The target is the hydrogenase maturation protein HypC from Gammaproteobacteria.

Target sequence: MCLAIPMKIIELSNNIANCEAAGVRREVSVQLLLDQTIEVGDYILVHLGYAIQKIPAPDAVASRKTYDDMRAALALSKSPRRGKDHA

Starting minibinder: SARIDRLFATADRLYEMAIEEMLRGSSSLKRRLERELRDAEREKREGQRELERSGTGDEVAAIFYRGVDLNLRAARAAIARL

Modelled complex:
């Protein structure tokens, strides 16, 4: 399952951005954003190693919450407190 | 669920196809990708309606449908660039 993840640009060089989300750093291709002005500190939506759009910070926060909620939901689905499946 | 898994896979495929078209400098697949995106969005809404109609209050499924929506929006943005 791949998620379109908001990441903050920390460094820019040529067609590559070094980006960060939740302490994780990734190199991301921004070759599809060269027709736009991007700079360090911008939020970009990253999916499958490419950034396809710059997004406002409030949208990045909202998307991050959904990602965090999904992670939490997966952890709960493994929890014994649900108690219905005894495998 | 199988529907949610299919929707994530579809969003990934549409996004990847749009990216490849952009890298080639082509827009020949744009209308096809738009049609497939609309079909996926319709299937997502069907799944959301089934969830609501079930009355179960399944918050986990609702959260995953929000994730599907985020990914379909990413695919839509990529296709719009073609």
């Amino acid at each position: 399952m791949c998620l379109a993840i908001p990441m903050k640009i920390i460094e820019l060089s040529n067609n590559i951005a070094n980006c960060e989300a939740a302490g994780v750093r990734r190199e991301v291709s921004v070759q599809l954003l060269l027709d736009q002005t991007i700079e360090v500190g911008d939020y970009i939506l990253v999916h499958l190693g490419y950034a396809i759009q710059k997004i406002p910070a409030p949208d990045a926060v909202a998307s991050r919450k959904t990602y965090d909620d999904m992670r939490a939901a997966l952890a709960l689905s493994k929890s014994p407190r649900r108690g219905k499946d005894h495998a | 669920s199988a529907r949610i898994d299919r929707l994530f896979a579809t969003a990934d495929r549409l996004y990847e196809m749009a990216i490849e078209e952009m890298l080639r400098g082509s827009s020949s697949l744009k209308r096809r990708l738009e049609r497939e995106l609309r079909d996926a969005e319709r299937e997502k809404r069907e799944g959301q309606r089934e969830l609501e109609r079930s009355g179960t209050g399944d918050e986990v499924a609702a959260i995953f449908y929000r994730g599907v929506d985020l990914n379909l929006r990413a695919a839509r943005a990529a296709i719009a660039r073609l």

All structures and binding effects here are a prediction model's plausible guesses, not measurements.

Trial 1 makes the substitutions L70P and R81H in the binder's third helix. Leu70 rests against target Ser63 and Thr66, while Arg81 forms a salt bridge with target Asp35 and hydrogen bonds to the backbone of Leu32 and Ile52. Predicted binding is greatly reduced, so the starting design remains the baseline, the best so far. The binder cannot be placed reliably. Proline probably disrupts the helix, and histidine lacks arginine's reach and dependable charge.

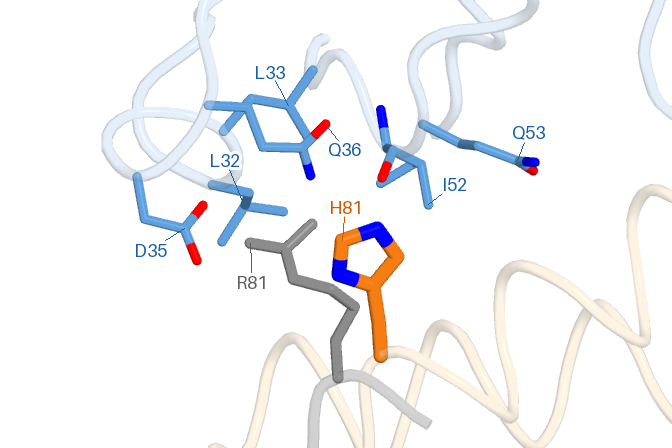
R81H (old side chain gray, new orange) is shown with target Leu32, Asp35 and Ile52 (blue). Each close-up shows one of several predicted models, with close polar atoms joined by dashes; the discussion ignores those that don't recur across predictions.

Trial 2 combines D12N and N71S. Asp12, in the binder's first helix, hydrogen-bonds to target His47, and Asn71, in its third, bonds to the backbone of target Cys2 and Ala4. Predicted binding is essentially unchanged, and the baseline stays. Asn12 bonds to the target's Cys2 backbone, perhaps compensating for the short Ser71, which only grazes target Leu3.

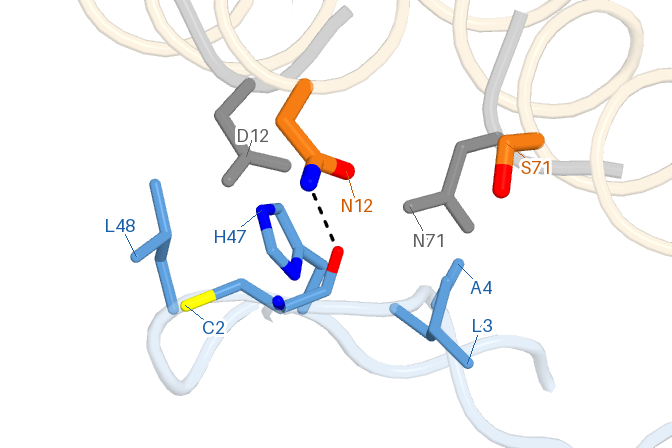
D12N and N71S are shown with target Cys2, Leu3, Ala4 and His47.

Trial 3 tests I19D and R66N. Binder Ile19 lies against target Leu32 and Tyr50, and Arg66 pairs with target Asp69. The combination is predicted to be very harmful and is dropped. No reliable complex emerges. Placing a charge against a hydrophobic patch, removing a salt bridge, or both could be responsible.

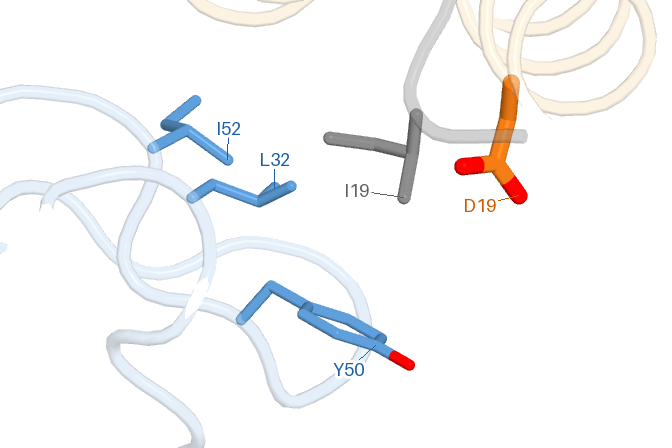
I19D is shown with target Leu32, Tyr50 and Ile52.

Trial 4 makes E16T alone, at a first-helix glutamate that just brushes target Leu48. Predicted binding is improved, and E16T joins the baseline. Thr16 hydrogen-bonds to target His47 and sits against Leu48. Its hydroxyl and methyl groups seem suited to these adjacent polar and nonpolar residues.

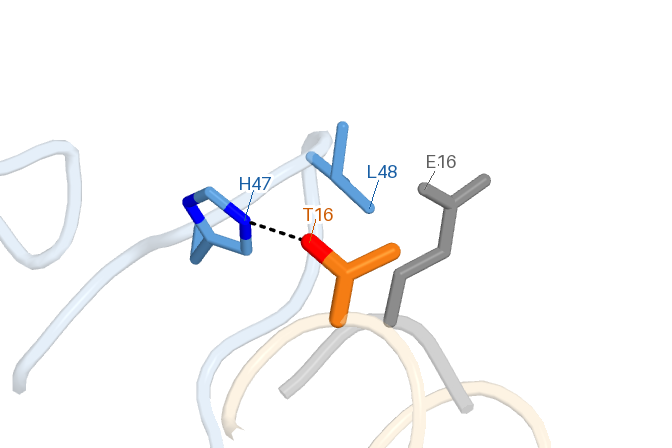
E16T is shown with target His47 and Leu48.

Trial 5 pairs T16I with R81V, replacing the binder's threonine at target His47 and Leu48 and its arginine at target Leu32, Asp35 and Ile52. Predicted binding is weaker, so neither is kept. The binder shifts, with Ile16 touching target Leu48 and Val81 touching target Leu32. Neither side chain can form the earlier polar bonds, which likely explains the decline.

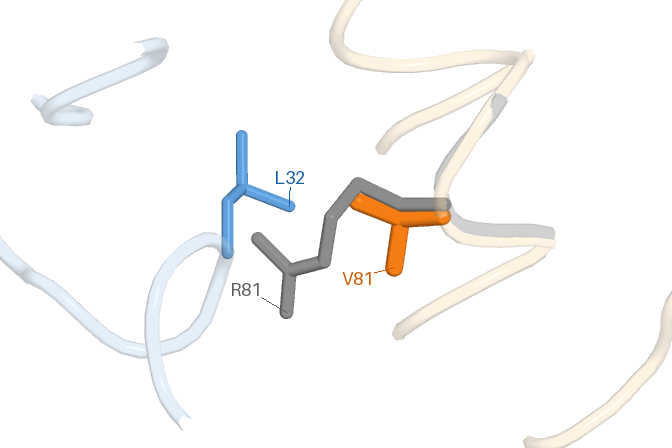
R81V is shown with target Leu32, with the old binder overlaid on the new pose.

Trial 6 introduces L23D where the binder's first-helix leucine meets target Leu32 and Tyr50. The substitution is computed to be unfavorable and is set aside. Asp23 finds no lasting partner, the binder moves, and its Thr16 loses target His47 and Leu48. This patch appears to prefer a nonpolar neighbor to a carboxylate.

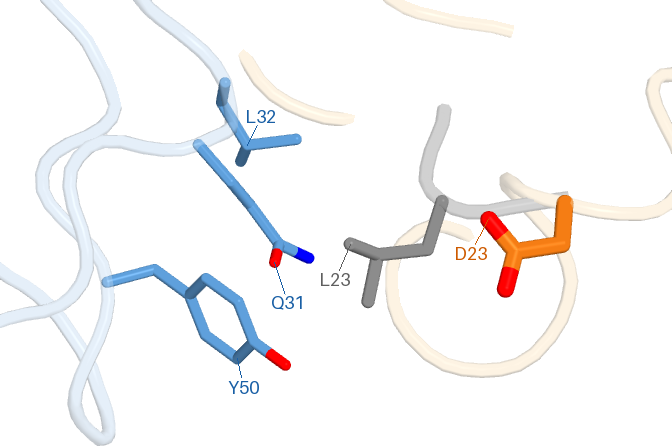
L23D is shown with target Gln31, Leu32 and Tyr50.

Trial 7 changes two third-helix alanines with A74M and A78S. Ala74 lightly contacts target Ala4, Leu45 and Gln53, and Ala78 sits against target Ile52. Predicted binding is reduced, leaving the baseline as it is. Met74 reaches target Leu45, but Ser78 only skims target Ile52, and binder Asn71 loses a hydrogen bond to target Tyr67. Added bulk at 74 or polarity at 78 may disturb a close fit.

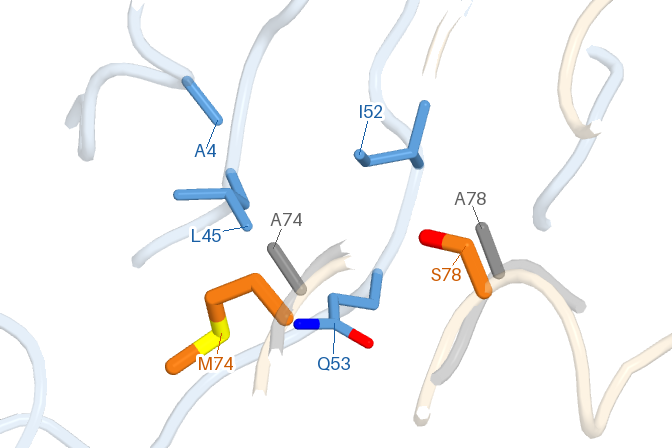
A74M and A78S are shown with target Ala4, Leu45, Ile52 and Gln53.

Trial 8 is G67Q, at a third-helix glycine in faint contact with target Thr66 and Met70. Predicted binding is much weaker, and glycine stays. Gln67 presses against both residues and bonds to the target's Tyr67 backbone, while binder Asn71 loses its bond to Tyr67. The added contacts do not explain the drop, but the space may be too tight for glutamine.

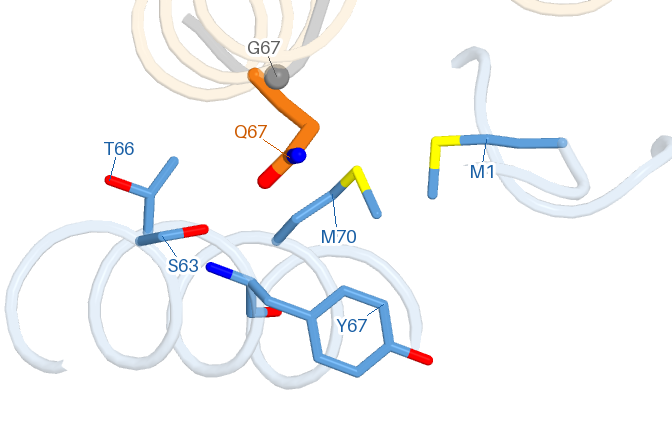
G67Q is shown with target Thr66, Tyr67 and Met70.

Trial 9 combines F8W and R66H. In this baseline, binder Phe8 leans on target Met70, and Arg66 only grazes target Thr66. The pair is computed to be highly unfavorable and is discarded. Trp8 spreads across target Met1, Leu3 and Met70, and His66 remains marginal, but binder Asp12 and Met22 lose target His47 and Ile52, respectively. The larger ring might unsettle the first helix, though its effect is not isolated.

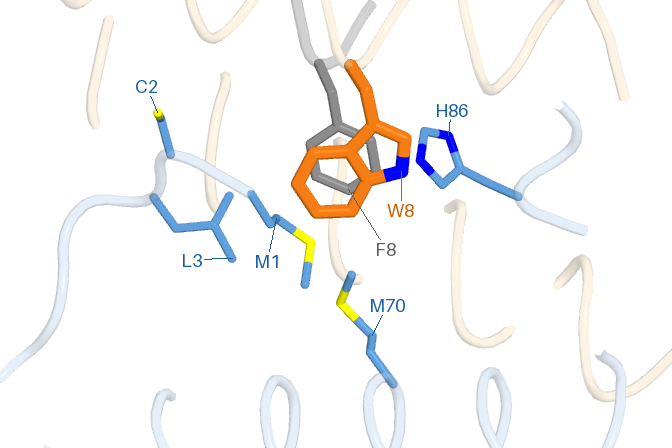
F8W is shown with target Met1, Leu3 and Met70.

Trial 10 tests I19V and A77F. Binder Ile19 now lies against target His47 and Ile52, while Ala77 scarcely reaches target Gln53. Together they are predicted to be helpful, and both enter the baseline. Val19 keeps its partners and adds target Leu48, and Phe77 covers target Ile52 and Gln53. The extra packing may outweigh the loss of polar bonds from binder Asp12 and Arg81 to target His47 and Asp35.

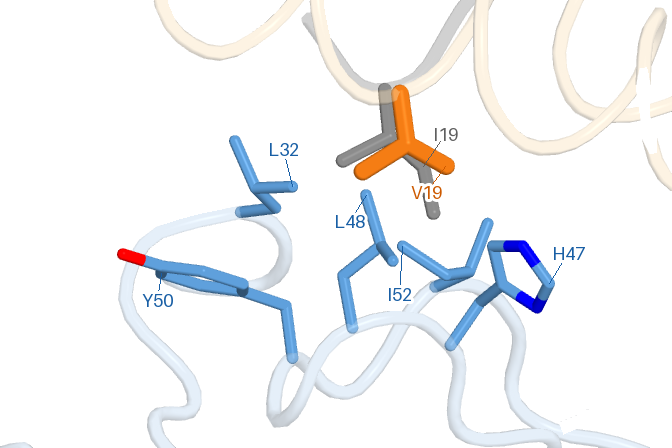
I19V is shown with target His47, Leu48 and Ile52.

Trial 11 brings in L23F and V60Y. Binder Leu23 touches target Leu32 and Tyr50, and Val60 touches target Ala73. Predicted binding is sharply reduced, so the baseline holds. Both rings keep the same partners, but binder Thr16 loses its bond to target His47, and binder Val19 and Leu70 lose some packing. One or both rings may be too bulky for the surfaces to settle together.

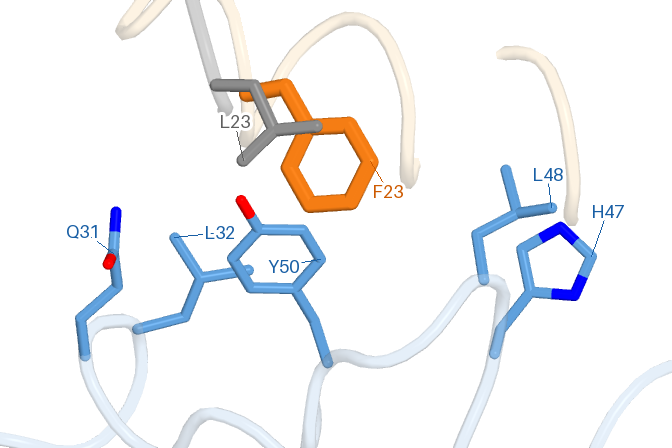
L23F is shown with target Gln31, Leu32 and Tyr50.

Trial 12 makes D5E and V19I. Binder Asp5 has no consistent target contact, whereas Val19 meets target His47, Leu48 and Ile52. The pair is predicted to be harmful and is not adopted. Glu5 reaches target Gly83, but Ile19 retains only a slight contact with target Ile52. Valine may fit better in this background, although D5E could also contribute.

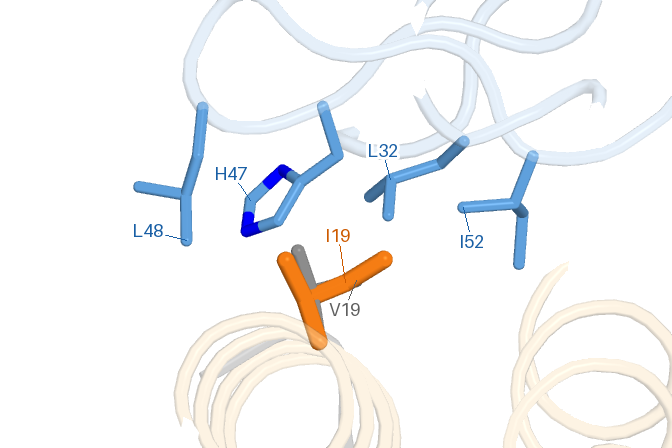
V19I is shown with target His47, Leu48 and Ile52.

Trial 13 combines T16E and V60L, replacing the binder's threonine at target His47 and Leu48 and its valine at target Ala73. Predicted binding is far weaker, and neither is retained. Glu16 and Leu60 still touch target Leu48 and Ala73, respectively, but the threonine's hydrogen bond is gone, the pose changes, and binder Val19 loses its partners. This agrees with trial 4 on the value of threonine, though the larger Leu60 may add to the cost.

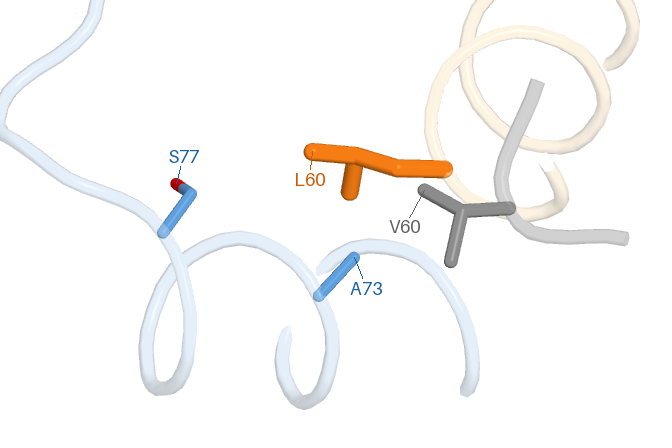
V60L is shown with target Ala73 and Ser77.

Trial 14 tests D12Y and F64Y. Binder Asp12 lightly touches target Met1, Cys2 and His47, while Phe64 lies across Met70, Ala73 and Leu74 on the target's helix. The substitutions are computed to be unfavorable and are dropped. Tyr12 meets target Leu3 and His47, but Tyr64 keeps only target Met70. Its hydroxyl may be poorly suited to that nonpolar surface.

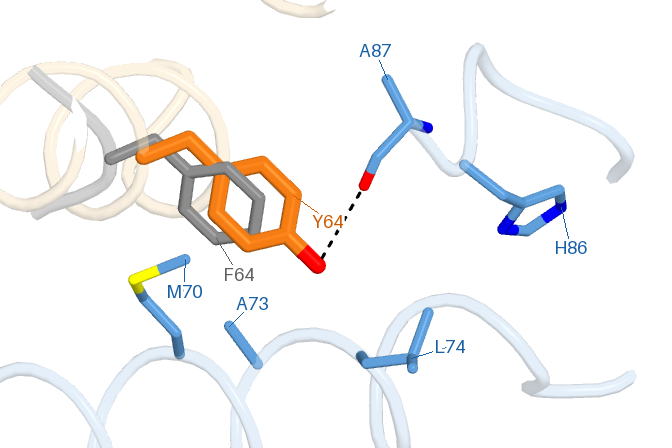
F64Y is shown with target Met70, Ala73, Leu74, His86 and Ala87.

Trial 15 pairs F64Y with M22W. Binder Phe64 covers the same helical patch, and Met22 rests on target Leu32. Predicted binding is greatly reduced, and the baseline stands. Tyr64 again keeps only target Met70. Trp22 adds target Ile52, while binder Arg81 loses its bond to that residue's backbone, suggesting that tryptophan crowds the arginine.

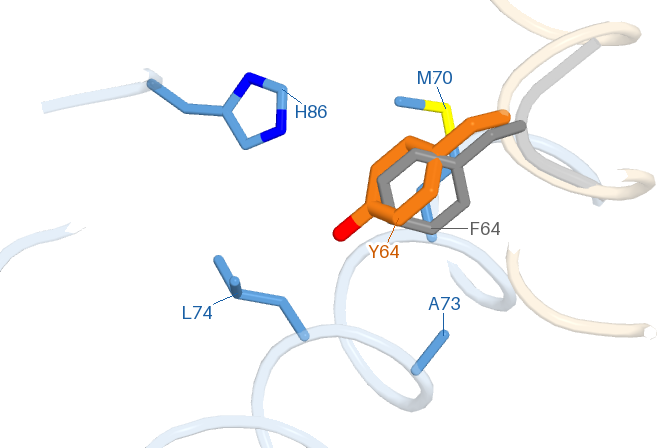
F64Y is shown with target Met70, Ala73, Leu74 and His86.

Trial 16 makes Y15I and N71Q. Binder Tyr15 lies against target His47 and Ile52, while Asn71 touches target Leu3 and hydrogen-bonds to Tyr67 and the Ala4 backbone. Predicted binding is stronger, and both substitutions are kept. Ile15 retains target His47, and Gln71 preserves both bonds while also packing against target Ala4. Binder Asp12 gains bonds to target Cys2 and His47, although binder Thr16 and Val19 lose contacts. The smaller residue at 15 and longer amide at 71 may together seat the target's N-terminus better.

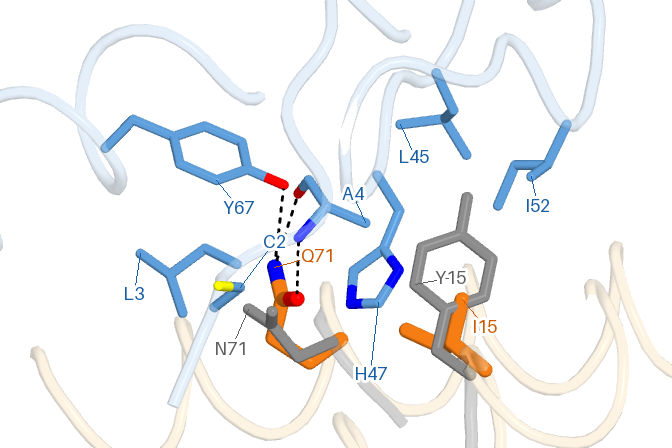
N71Q and Y15I are shown with target Leu3, Ala4, His47, Ile52 and Tyr67.

The best design carries Y15I, E16T, I19V, N71Q and A77F, and its predicted binding is much stronger than that of the start.

Final minibinder: SARIDRLFATADRLITMAVEEMLRGSSSLKRRLERELRDAEREKREGQRELERSGTGDEVAAIFYRGVDLQLRAARFAIARL

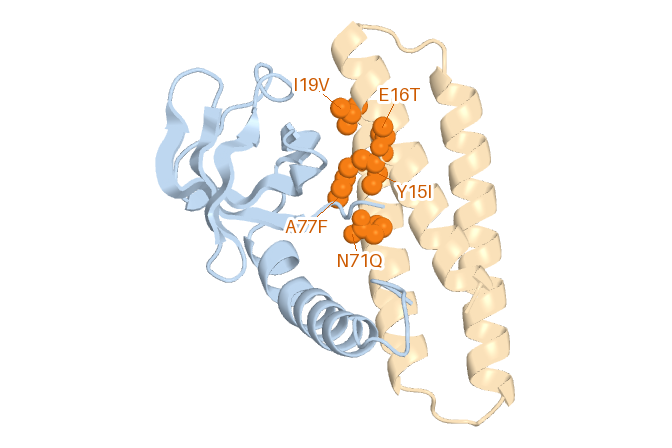
The final complex is shown with the target pale blue, the binder pale orange and side chains that differ from the start as orange spheres.

For this target, the predictions favor a closely fitted hydrophobic face with a few polar anchors. Binder Phe8, Ile63, Phe64 and Leu70 cover the target's helix from Ser63 to Leu74, with Phe8 also reaching its N-terminus. Medium-sized nonpolar residues at binder positions 15, 19, 22 and 23 cover target His47, Tyr50 and Leu32, and Phe77 rests on target Gln53. The anchors are Asp12 to target Cys2 and His47, Gln71 to target Ala4 and Tyr67, and Arg81 to target Asp35 and nearby backbone. Threonine is favored over glutamate at binder position 16, although its hydrogen bond does not persist in the final complex.

On the binder, the predictions argue most directly against aspartate at 23 and glutamine in place of Gly67. Paired substitutions also caution against proline at 70, a charge at 19, tyrosine at 64, shorter residues at 81 and extra bulk at 8, 22, 23, 60 or 74. A larger side chain that gains contacts of its own often costs others elsewhere in the modelled interface.